User: Which surface does this antibody Fv cover? Its target is the MPN domain of the Staphylococcus aureus UPF0758 protein NWMN_1555.

Target: KITQPSDVADYMIPTMKDLTQEHFVILLLNSKNVVIKETCVFKGTLNSSIVHPREIFSIAVRENANAIIAVHNHPSGDVTPSQEDIITTMRLKECGLILGIDLLDHIIIGDNRFTSLVEAGYF

Starting binder: VH: QVQLQQSGPRLVRPSQTLSLTCAISGDPVNSRGSYWSWIRQSPSRGLEWLGRTYPYDSGSNDYAVSVKSRITVNPDTSRNQFTLQLNSVTPEDTALYYCARTYKYLNHFNIWGQGTLVTVSS VL: QSALTQPASVSGSPGQSITISCTGTSSNIGYSDSVSWYQQHPDKAPKVLLYEANKRVSGVSSRFSGSKSGNTASLTISGLQAEDQADYHCSSESSDEPYVFGGGTKLTVL

Predicted structure:
């Protein structure tokens, strides 16, 4: 059950901190904020044209998700969001609002550190 | 980015109504999960939560016991803002007023306005 | 009259550790683990450091730690630095209101 950003970080850091390229993962949540599925939707340099809401939300609809959380790593260890990270986040947020499958947060994982974009006020 | 910009008068006479506005950018005032609060700060009492609005769906408001007979917090979706009205003010209401957001997923005030110092005096 | 009691001031020298207490009742601090700590520099809005008594907000230095026992919560700052000089506020959920605050503690770095 996910109730705060550190719950996501504690869950994801062990598997993502040492990856050598960016992995973009979505966590699908039910109405009780329990993770029902974790799926990697992209590997490689994050680009807003590559991470498309249609692909993400088609999975979310099929799995009957109530909400999603986006997670990706920065191999550099730096957890500062890039402009592409922000653009992608806002697209997913807008689509989630329309579909009723909210993007609750976007977490960036680095060297045993994380940034929560919602906690930092990006959305 | 979500930002809160406050406006309103800095001087209010006793017995009048204190009205402050908090304009929101980057998040709709009626977005799911966002609670919008007013908090004030004075040297003698420190920080004091006054009330909040949650306009999503059917909407709800909560007010602190100390002010609930005099306070109203109103969302305005057309202007994407929310307001504080505090009736029948006295000099005891002199304080630095903040608006702030909590998000249901988060359990703390993660975004604050810049603060508005309001003096209540003749 | 604040719902939660904090010392009015605390001081320490660079490199030392200091602890700020926040004492309430079974109706607030003792009611749940929903205790938060805020740092406030002069002329700035408060900034959250810790929530749920001991969890750090992302990006907050590990020098800040929190604990709670019974009706008292504590904020500890280790390796004190000049920029830590600020006011510190605790908050808690209570049985009657979603948020109650302490009176604040002024930390002076000597």
């Amino acid at each position: 059950k996910i109730t705060q950003p550190s719950d996501v970080a504690d869950y994801m850091i062990p598997t993502m901190k040492d990856l050598t390229q960016e992995h973009f993962v979505i966590l699908l949540l039910n109405s009780k904020n329990v993770v029902i599925k974790e799926t990697c939707v992209f590997k490689g340099t994050l680009n807003s044209s590559i991470v498309h809401p249609r692909e993400i939300f088609s999975i979310a609809v099929r799995e009957n998700a109530n909400a999603i959380i986006a997670v990706h790593n920065h191999p550099s260890g730096d957890v500062t969001p890039s402009q592409e990270d922000i653009i992608t986040t806002m697209r997913l947020k807008e689509c989630g609002l329309i579909l009723g499958i909210d993007l609750l947060d976007h977490i960036i994982i680095g060297d045993n550190r994380f940034t929560s974009l919602v906690e930092a006020g990006y959305f | 980015q979500v930002q809160l910009q406050q406006s309103g008068p800095r001087l209010v006479r006793p017995s009048q109504t204190l009205s402050l506005t908090c304009a929101i950018s980057g998040d709709p005032v009626n977005s799911r999960g966002s609670y919008w609060s007013w908090i004030r700060q004075s040297p003698s009492r420190g920080l004091e939560w006054l009330g909040r609005t949650y306009p999503y769906d059917s909407g709800s408001n909560d007010y602190a016991v100390s002010v609930k007979s005099r306070i109203t917090v109103n969302p305005d979706t057309s202007r994407n803002q929310f307001t504080l009205q505090l009736n029948s003010v006295t000099p005891e209401d002199t304080a630095l007023y903040y608006c702030a957001r909590t998000y249901k997923y988060l359990n703390h005030f993660n975004i604050w306005g810049q603060g508005t110092l309001v003096t209540v005096s003749s | 009259q604040s719902a939660l009691t904090q010392p009015a001031s605390v001081s320490g020298s660079p490199g030392q550790s200091i602890t700020i207490s926040c004492t309430g009742t079974s109706s607030n601090i003792g009611y749940s683990d929903s205790v938060s700590w805020y740092q406030q520099h002069p002329d700035k809005a408060p900034k959250v450091l810790l929530y749920e008594a001991n969890k750090r907000v992302s990006g907050v230095s590990s020098r800040f730690s929190g604990s709670k026992s019974g009706n008292t919560a504590s904020l500890t700052i280790s390796g004190l630095q000049a920029e830590d000089q600020a006011d510190y506020h605790c908050s808690s959920e209570s049985s009657d209101e979603p948020y109650v605050f302490g009176g604040g503690t002024k930390l002076t770095v000597l």

Advisor: It covers a patch where the target's N-terminal residues T3 to S6 meet its C-terminal stretch, F114 to F123, alongside the acidic D102 and D105. Binder residues are marked HC or LC for heavy or light chain, with sequential numbering along each chain. All structures and binding outcomes here are computed predictions, not measurements.

User: Call the best design so far the parent. What happens with HC Y to Q at position 105?

Advisor: The tyrosine lies against target T3, Q4, P5, I69 and V118 and hydrogen bonds to D105. The mutation is predicted to be harmful. No reliable binding pose emerges, which suggests that glutamine cannot replace the ring as an anchor.

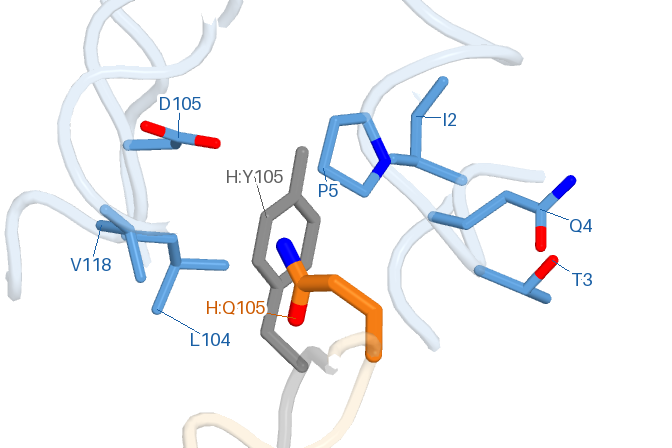
HC Y to Q at position 105, with the old side chain gray, the new one orange and target residues including P5 and D105 blue. Dashes in these pictures mark polar contacts in a single prediction; the discussion ignores those that don't recur across predictions.

User: What about HC H to Y at position 108, with LC S to D at 34 and V to A at 57?

Advisor: HC H108 hydrogen bonds to target E119, LC V57 rests against it, and LC S34 has no steady partner. This step is predicted to be harmful. The binder cannot be placed confidently, perhaps because two contacts with target E119 are disturbed together.

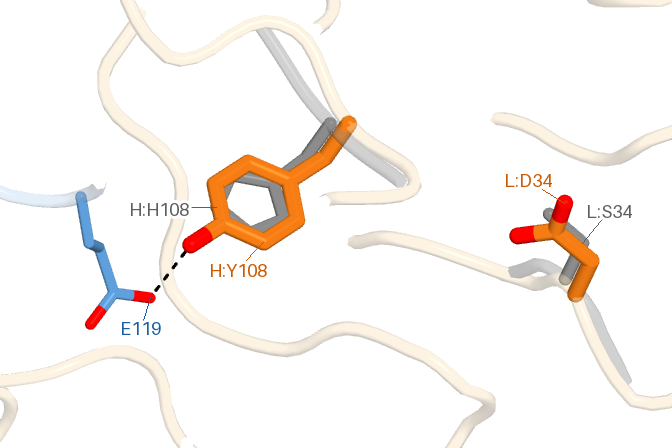
HC H to Y at position 108 and LC S to D at 34, with target E119.

User: And HC R to H at position 32 with L to M at 106?

Advisor: HC R32 forms a salt bridge with target D102, while HC L106 sits on target P5, V118 and E119. The prediction is that the pair is harmful. The pose becomes uncertain, and neither mutation can be blamed alone.

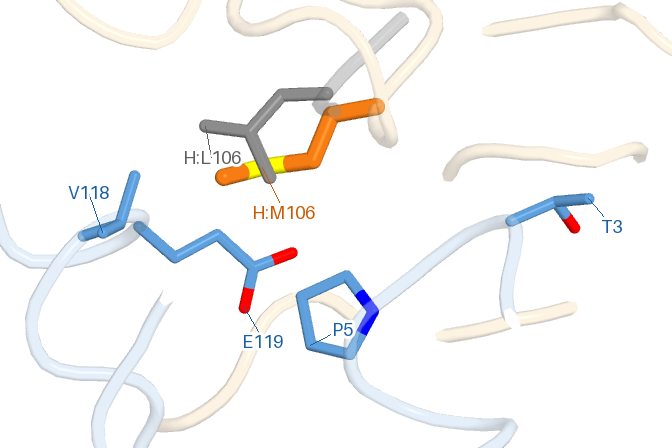
HC L to M at position 106, with target P5, V118 and E119.

User: What does HC Y to R at position 103 do?

Advisor: The tyrosine touches target V118. Replacing it is predicted to be helpful, and this design becomes the parent. The arginine lies near target K93, another positive charge, so its own contacts do not explain the gain. Elsewhere, HC N110 adds a hydrogen bond to the backbone of target E119.

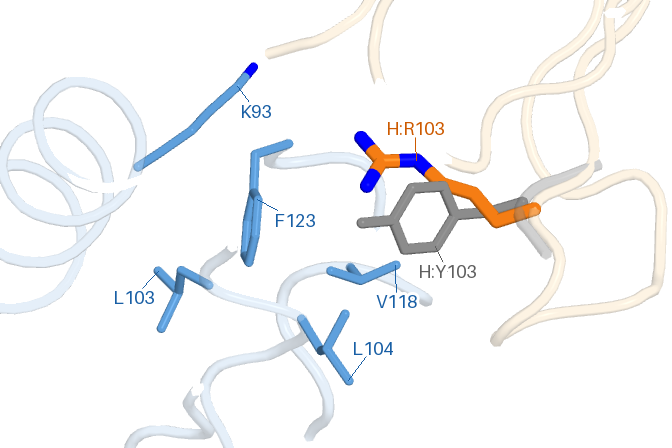
HC Y to R at position 103, with target K93, L104 and V118.

User: How does HC R to H at position 32 fare alone?

Advisor: The arginine pairs with target D102 and hydrogen bonds to N66. The swap is predicted to be harmless but brings no gain, so the parent stays. Histidine still leans on target D102, suggesting that the salt bridge is dispensable.

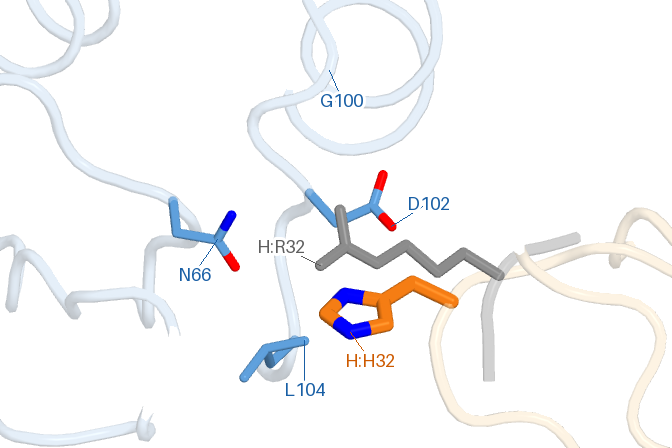
HC R to H at position 32, with target N66 and D102.

User: And HC D to Q at position 27?

Advisor: The aspartate makes a salt bridge with target K93. This mutation is predicted to be harmful. Glutamine only grazes target F123, and the HC G26 backbone loses its hydrogen bond to target K93. That lysine probably favors a negative partner here.

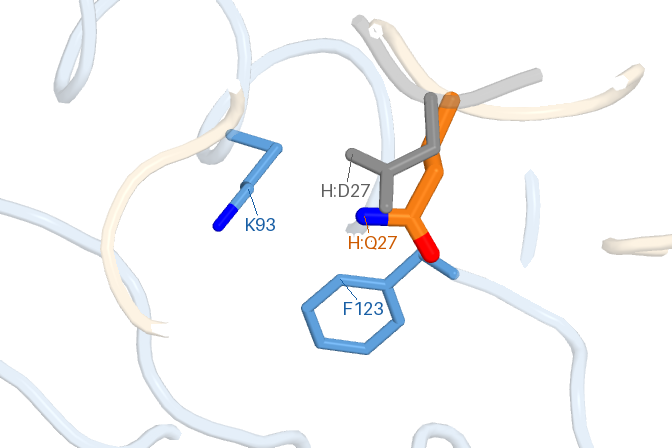
HC D to Q at position 27, with target K93 and F123.

User: Suppose HC R to Y at position 103 and L to F at 106 come with LC N to T at 54?

Advisor: HC R103 is near target K93, HC L106 covers target P5, V118 and E119, and LC N54 makes no lasting contact. Together they are predicted to be harmful. HC Y103 meets target L104 and V118, phenylalanine keeps the leucine's partners, and threonine stays unengaged. Given the earlier single mutation, losing the arginine is the likeliest cause.

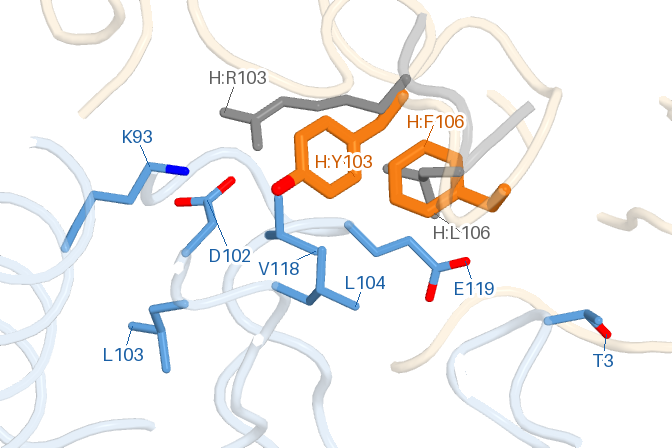
HC L to F at position 106 and R to Y at 103, with target K93, L104 and V118.

User: What about LC K to L at position 55?

Advisor: The lysine lies along target Q4. Leucine is predicted to be harmful there. It only brushes target Q4 and S6, and HC V2 loses its backbone bond to target G121. A branched hydrocarbon may suit this polar edge less well than a long, flexible lysine.

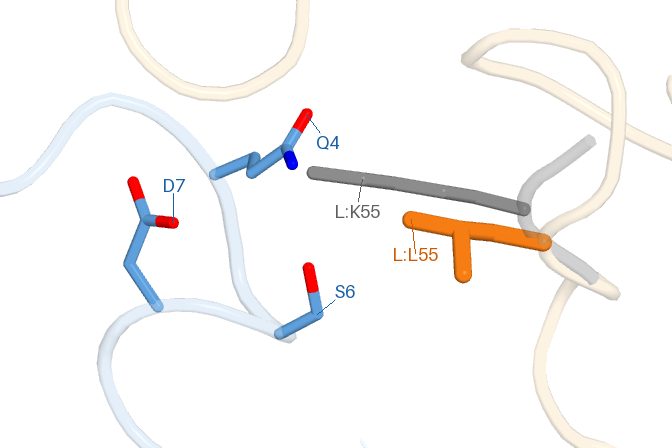
LC K to L at position 55, with target Q4, S6 and D7.

User: And HC R to Y at position 103 with LC V to T at 57?

Advisor: The arginine neighbors target K93, and the valine touches target E119. The predicted effect is harmful. Threonine keeps the valine's contact, while tyrosine hydrogen bonds to target K93 and D102 and meets V118. These reasonable contacts do not explain the loss, though it fits a preference for HC R103.

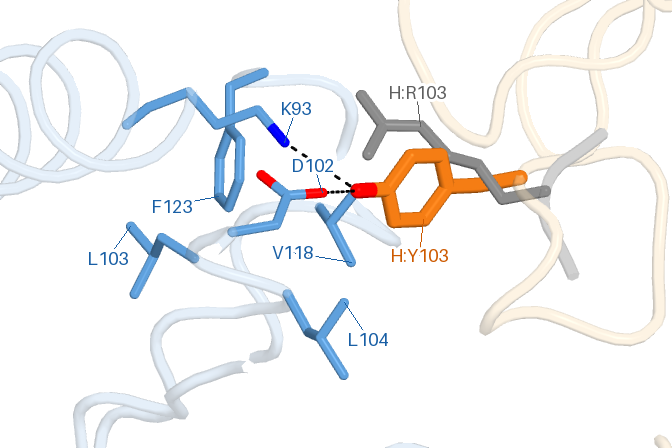
HC R to Y at position 103, with target K93, D102 and V118.

User: What follows from HC Y to T at position 105, L to K at 106 and N to H at 110?

Advisor: HC Y105 covers target T3 to P5 and bonds to D105. HC L106 spans target P5, V118 and E119, and HC N110 bonds to the backbone of the latter two. The step is predicted to be very harmful. No dependable pose remains, plausibly because central packing and hydrogen bonds are removed together.

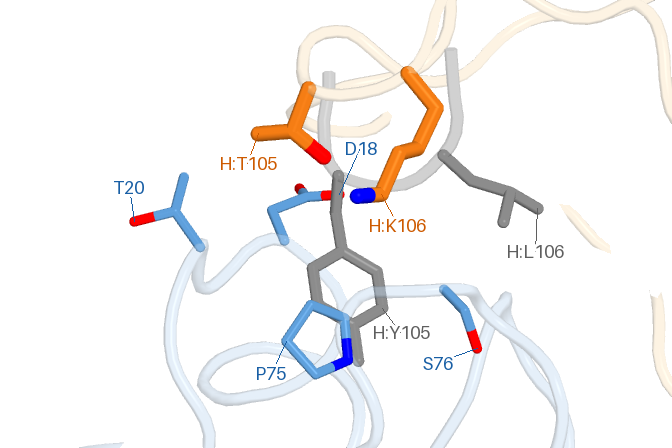
HC Y to T at position 105 and L to K at 106, with the old binder laid onto the new pose by target D18, T20, P75 and S76.

User: How about HC P to S at position 28 with G to N at 33?

Advisor: The proline skims target K93, and the glycine has no stable contact. The pair is predicted to be slightly helpful and is carried forward. Serine finds no steady partner, but HC N33 hydrogen bonds to target D102. That bond may contribute, although the two mutations are not tested separately.

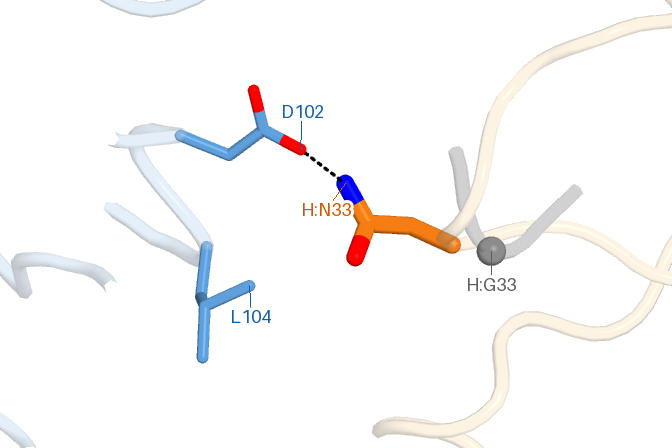
HC G to N at position 33, with target D102 and L104.

User: And HC R to Y at position 32 with LC S to I at 58?

Advisor: HC R32 pairs with target D102 and bonds to the backbones of N66 and G100. LC S58 touches target T115 and bonds through its own backbone to E119. The step is predicted to be harmless, leaving the parent in place. The pose shifts, with tyrosine against target S31, N33, N66, A67 and L104, and isoleucine on A120. These gains may offset contacts lost at target G121 to F123.

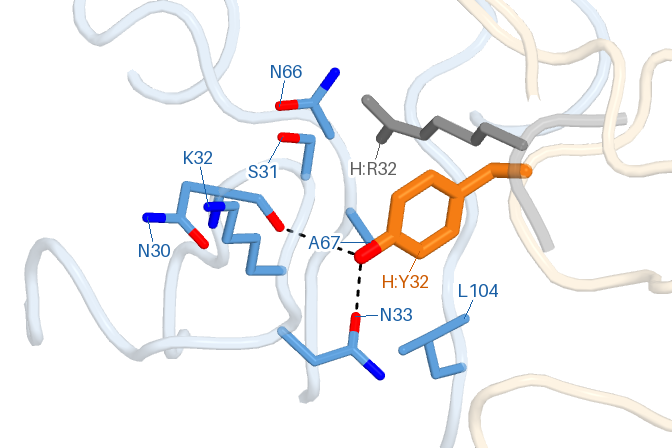
HC R to Y at position 32, with the old binder laid onto the new pose by target N33, N66 and L104.

User: What does HC L to Y at position 106 do?

Advisor: The leucine rests on target P5, V118 and E119. In this parent, tyrosine is predicted to be harmful. It reaches target T3, Q4, P5 and V118 and bonds to D105, while HC Y105 loses target Q4, P5 and I69. Here the neighboring rings seem to compete for one site.

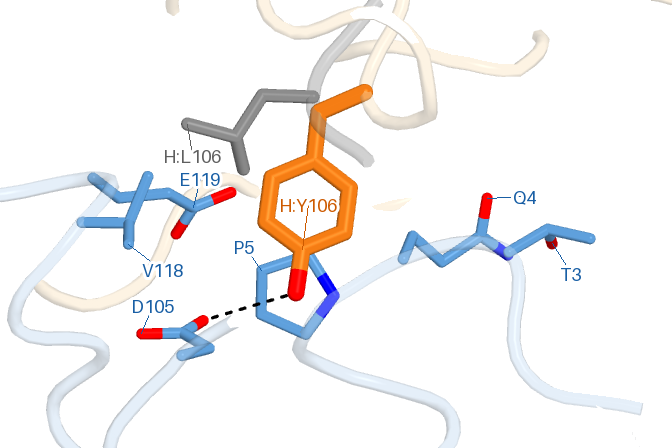
HC L to Y at position 106, with target Q4, P5 and D105.

User: And HC L to F at position 106 with LC V to T at 57?

Advisor: Both old residues touch target E119, and the leucine also meets P5 and V118. The predictions rate this step harmless, and the parent stays. Phenylalanine retains target P5 and E119, and threonine retains E119. This further implicates losing HC R103 in the earlier steps containing these mutations, although the parent has since changed.

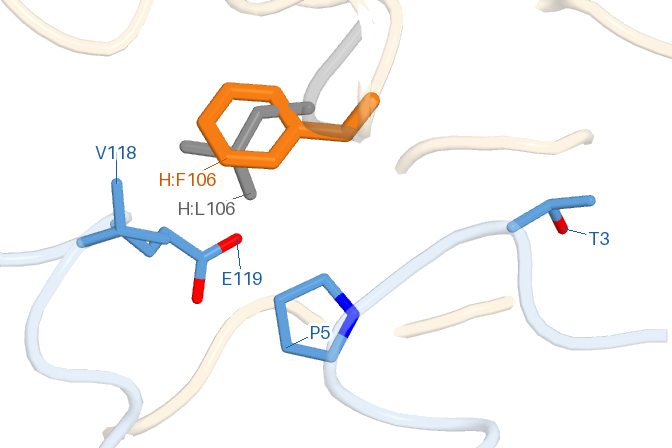
HC L to F at position 106, with target P5, V118 and E119.

User: What about HC R to K at position 32 with LC Y to M at 51?

Advisor: The arginine engages target D102, N66 and G100, and the tyrosine lies against target Q4. The pair is predicted to be harmless, but is not kept. Lysine still touches target D102 and methionine Q4, which apparently suffices.

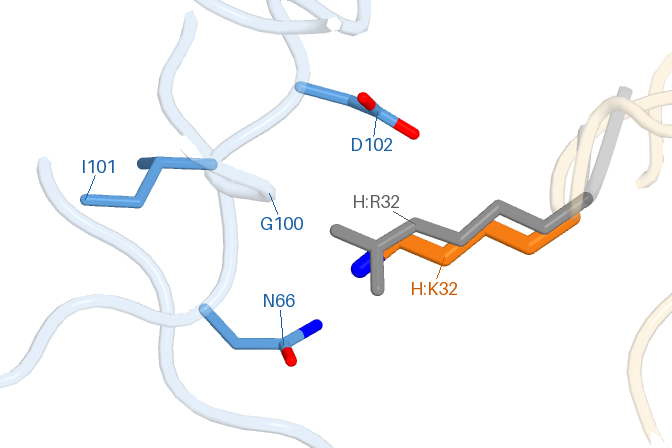
HC R to K at position 32, with target N66, G100 and D102.

User: And HC S to A at position 31, K to D at 104 and L to Y at 106?

Advisor: The serine has no regular partner, the lysine just reaches target T3, and the leucine covers target P5, V118 and E119. The combination is predicted to be helpful and becomes the parent. HC Y106 now keeps the leucine's partners and adds a backbone hydrogen bond with target T3, leaving HC Y105 its site. HC D27 regains its salt bridge with target K93, though contacts with G121 and Y122 are lost. HC A31 only brushes target L97, and HC D104 target T3 and N33. Since tyrosine alone is harmful, one or both companions may help the loop accommodate it.

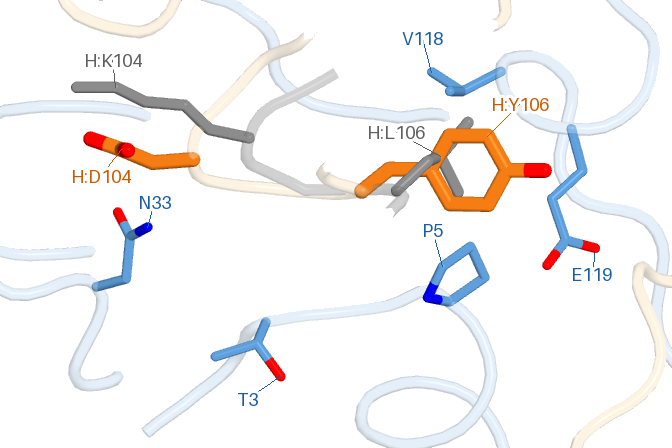
HC L to Y at position 106 and K to D at 104, with target T3, P5, N33 and V118.

User: Which design is best overall?

Advisor: That one, combining HC S28, A31, N33, R103, D104 and Y106 with an unchanged LC. It is predicted to be far better than the start, with moderate confidence in the interface.

Final binder: VH: QVQLQQSGPRLVRPSQTLSLTCAISGDSVNARNSYWSWIRQSPSRGLEWLGRTYPYDSGSNDYAVSVKSRITVNPDTSRNQFTLQLNSVTPEDTALYYCARTRDYYNHFNIWGQGTLVTVSS VL: QSALTQPASVSGSPGQSITISCTGTSSNIGYSDSVSWYQQHPDKAPKVLLYEANKRVSGVSSRFSGSKSGNTASLTISGLQAEDQADYHCSSESSDEPYVFGGGTKLTVL

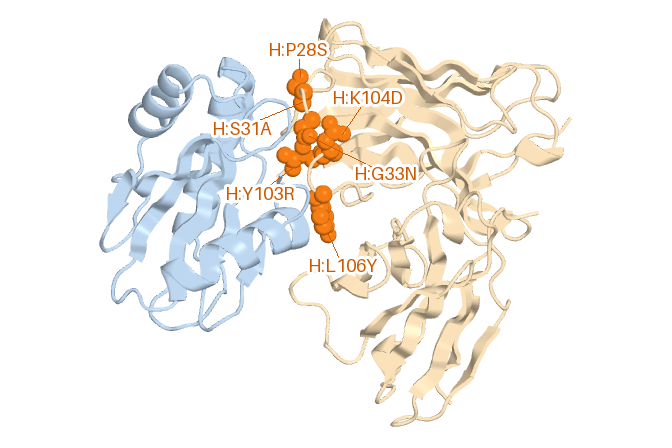
The whole final complex, with the target pale blue, the binder pale orange and side chains that differ from the start as orange spheres.

User: So what does this target want from a binder?

Advisor: The predictions favor tyrosine at HC 105, its ring against target I2 to P5 and I69, with a hydrogen bond to D105. HC 106 suits a bulky, largely hydrophobic side chain over target P5. They also favor aspartate at HC 27 facing target K93, and arginine at HC 103, which ends up paired with target D102. HC N110 and LC Y51, V57 and S58 hold the region around target V118 and E119, while HC 32 tolerates several side chains.

They argue against smaller polar residues at HC 105, removing the charge at HC 27, returning HC 103 to tyrosine, and leucine at LC 55. Tyrosine at HC 106 is favored only alongside the mutations at HC 31 and 104, where it leaves HC Y105 in place.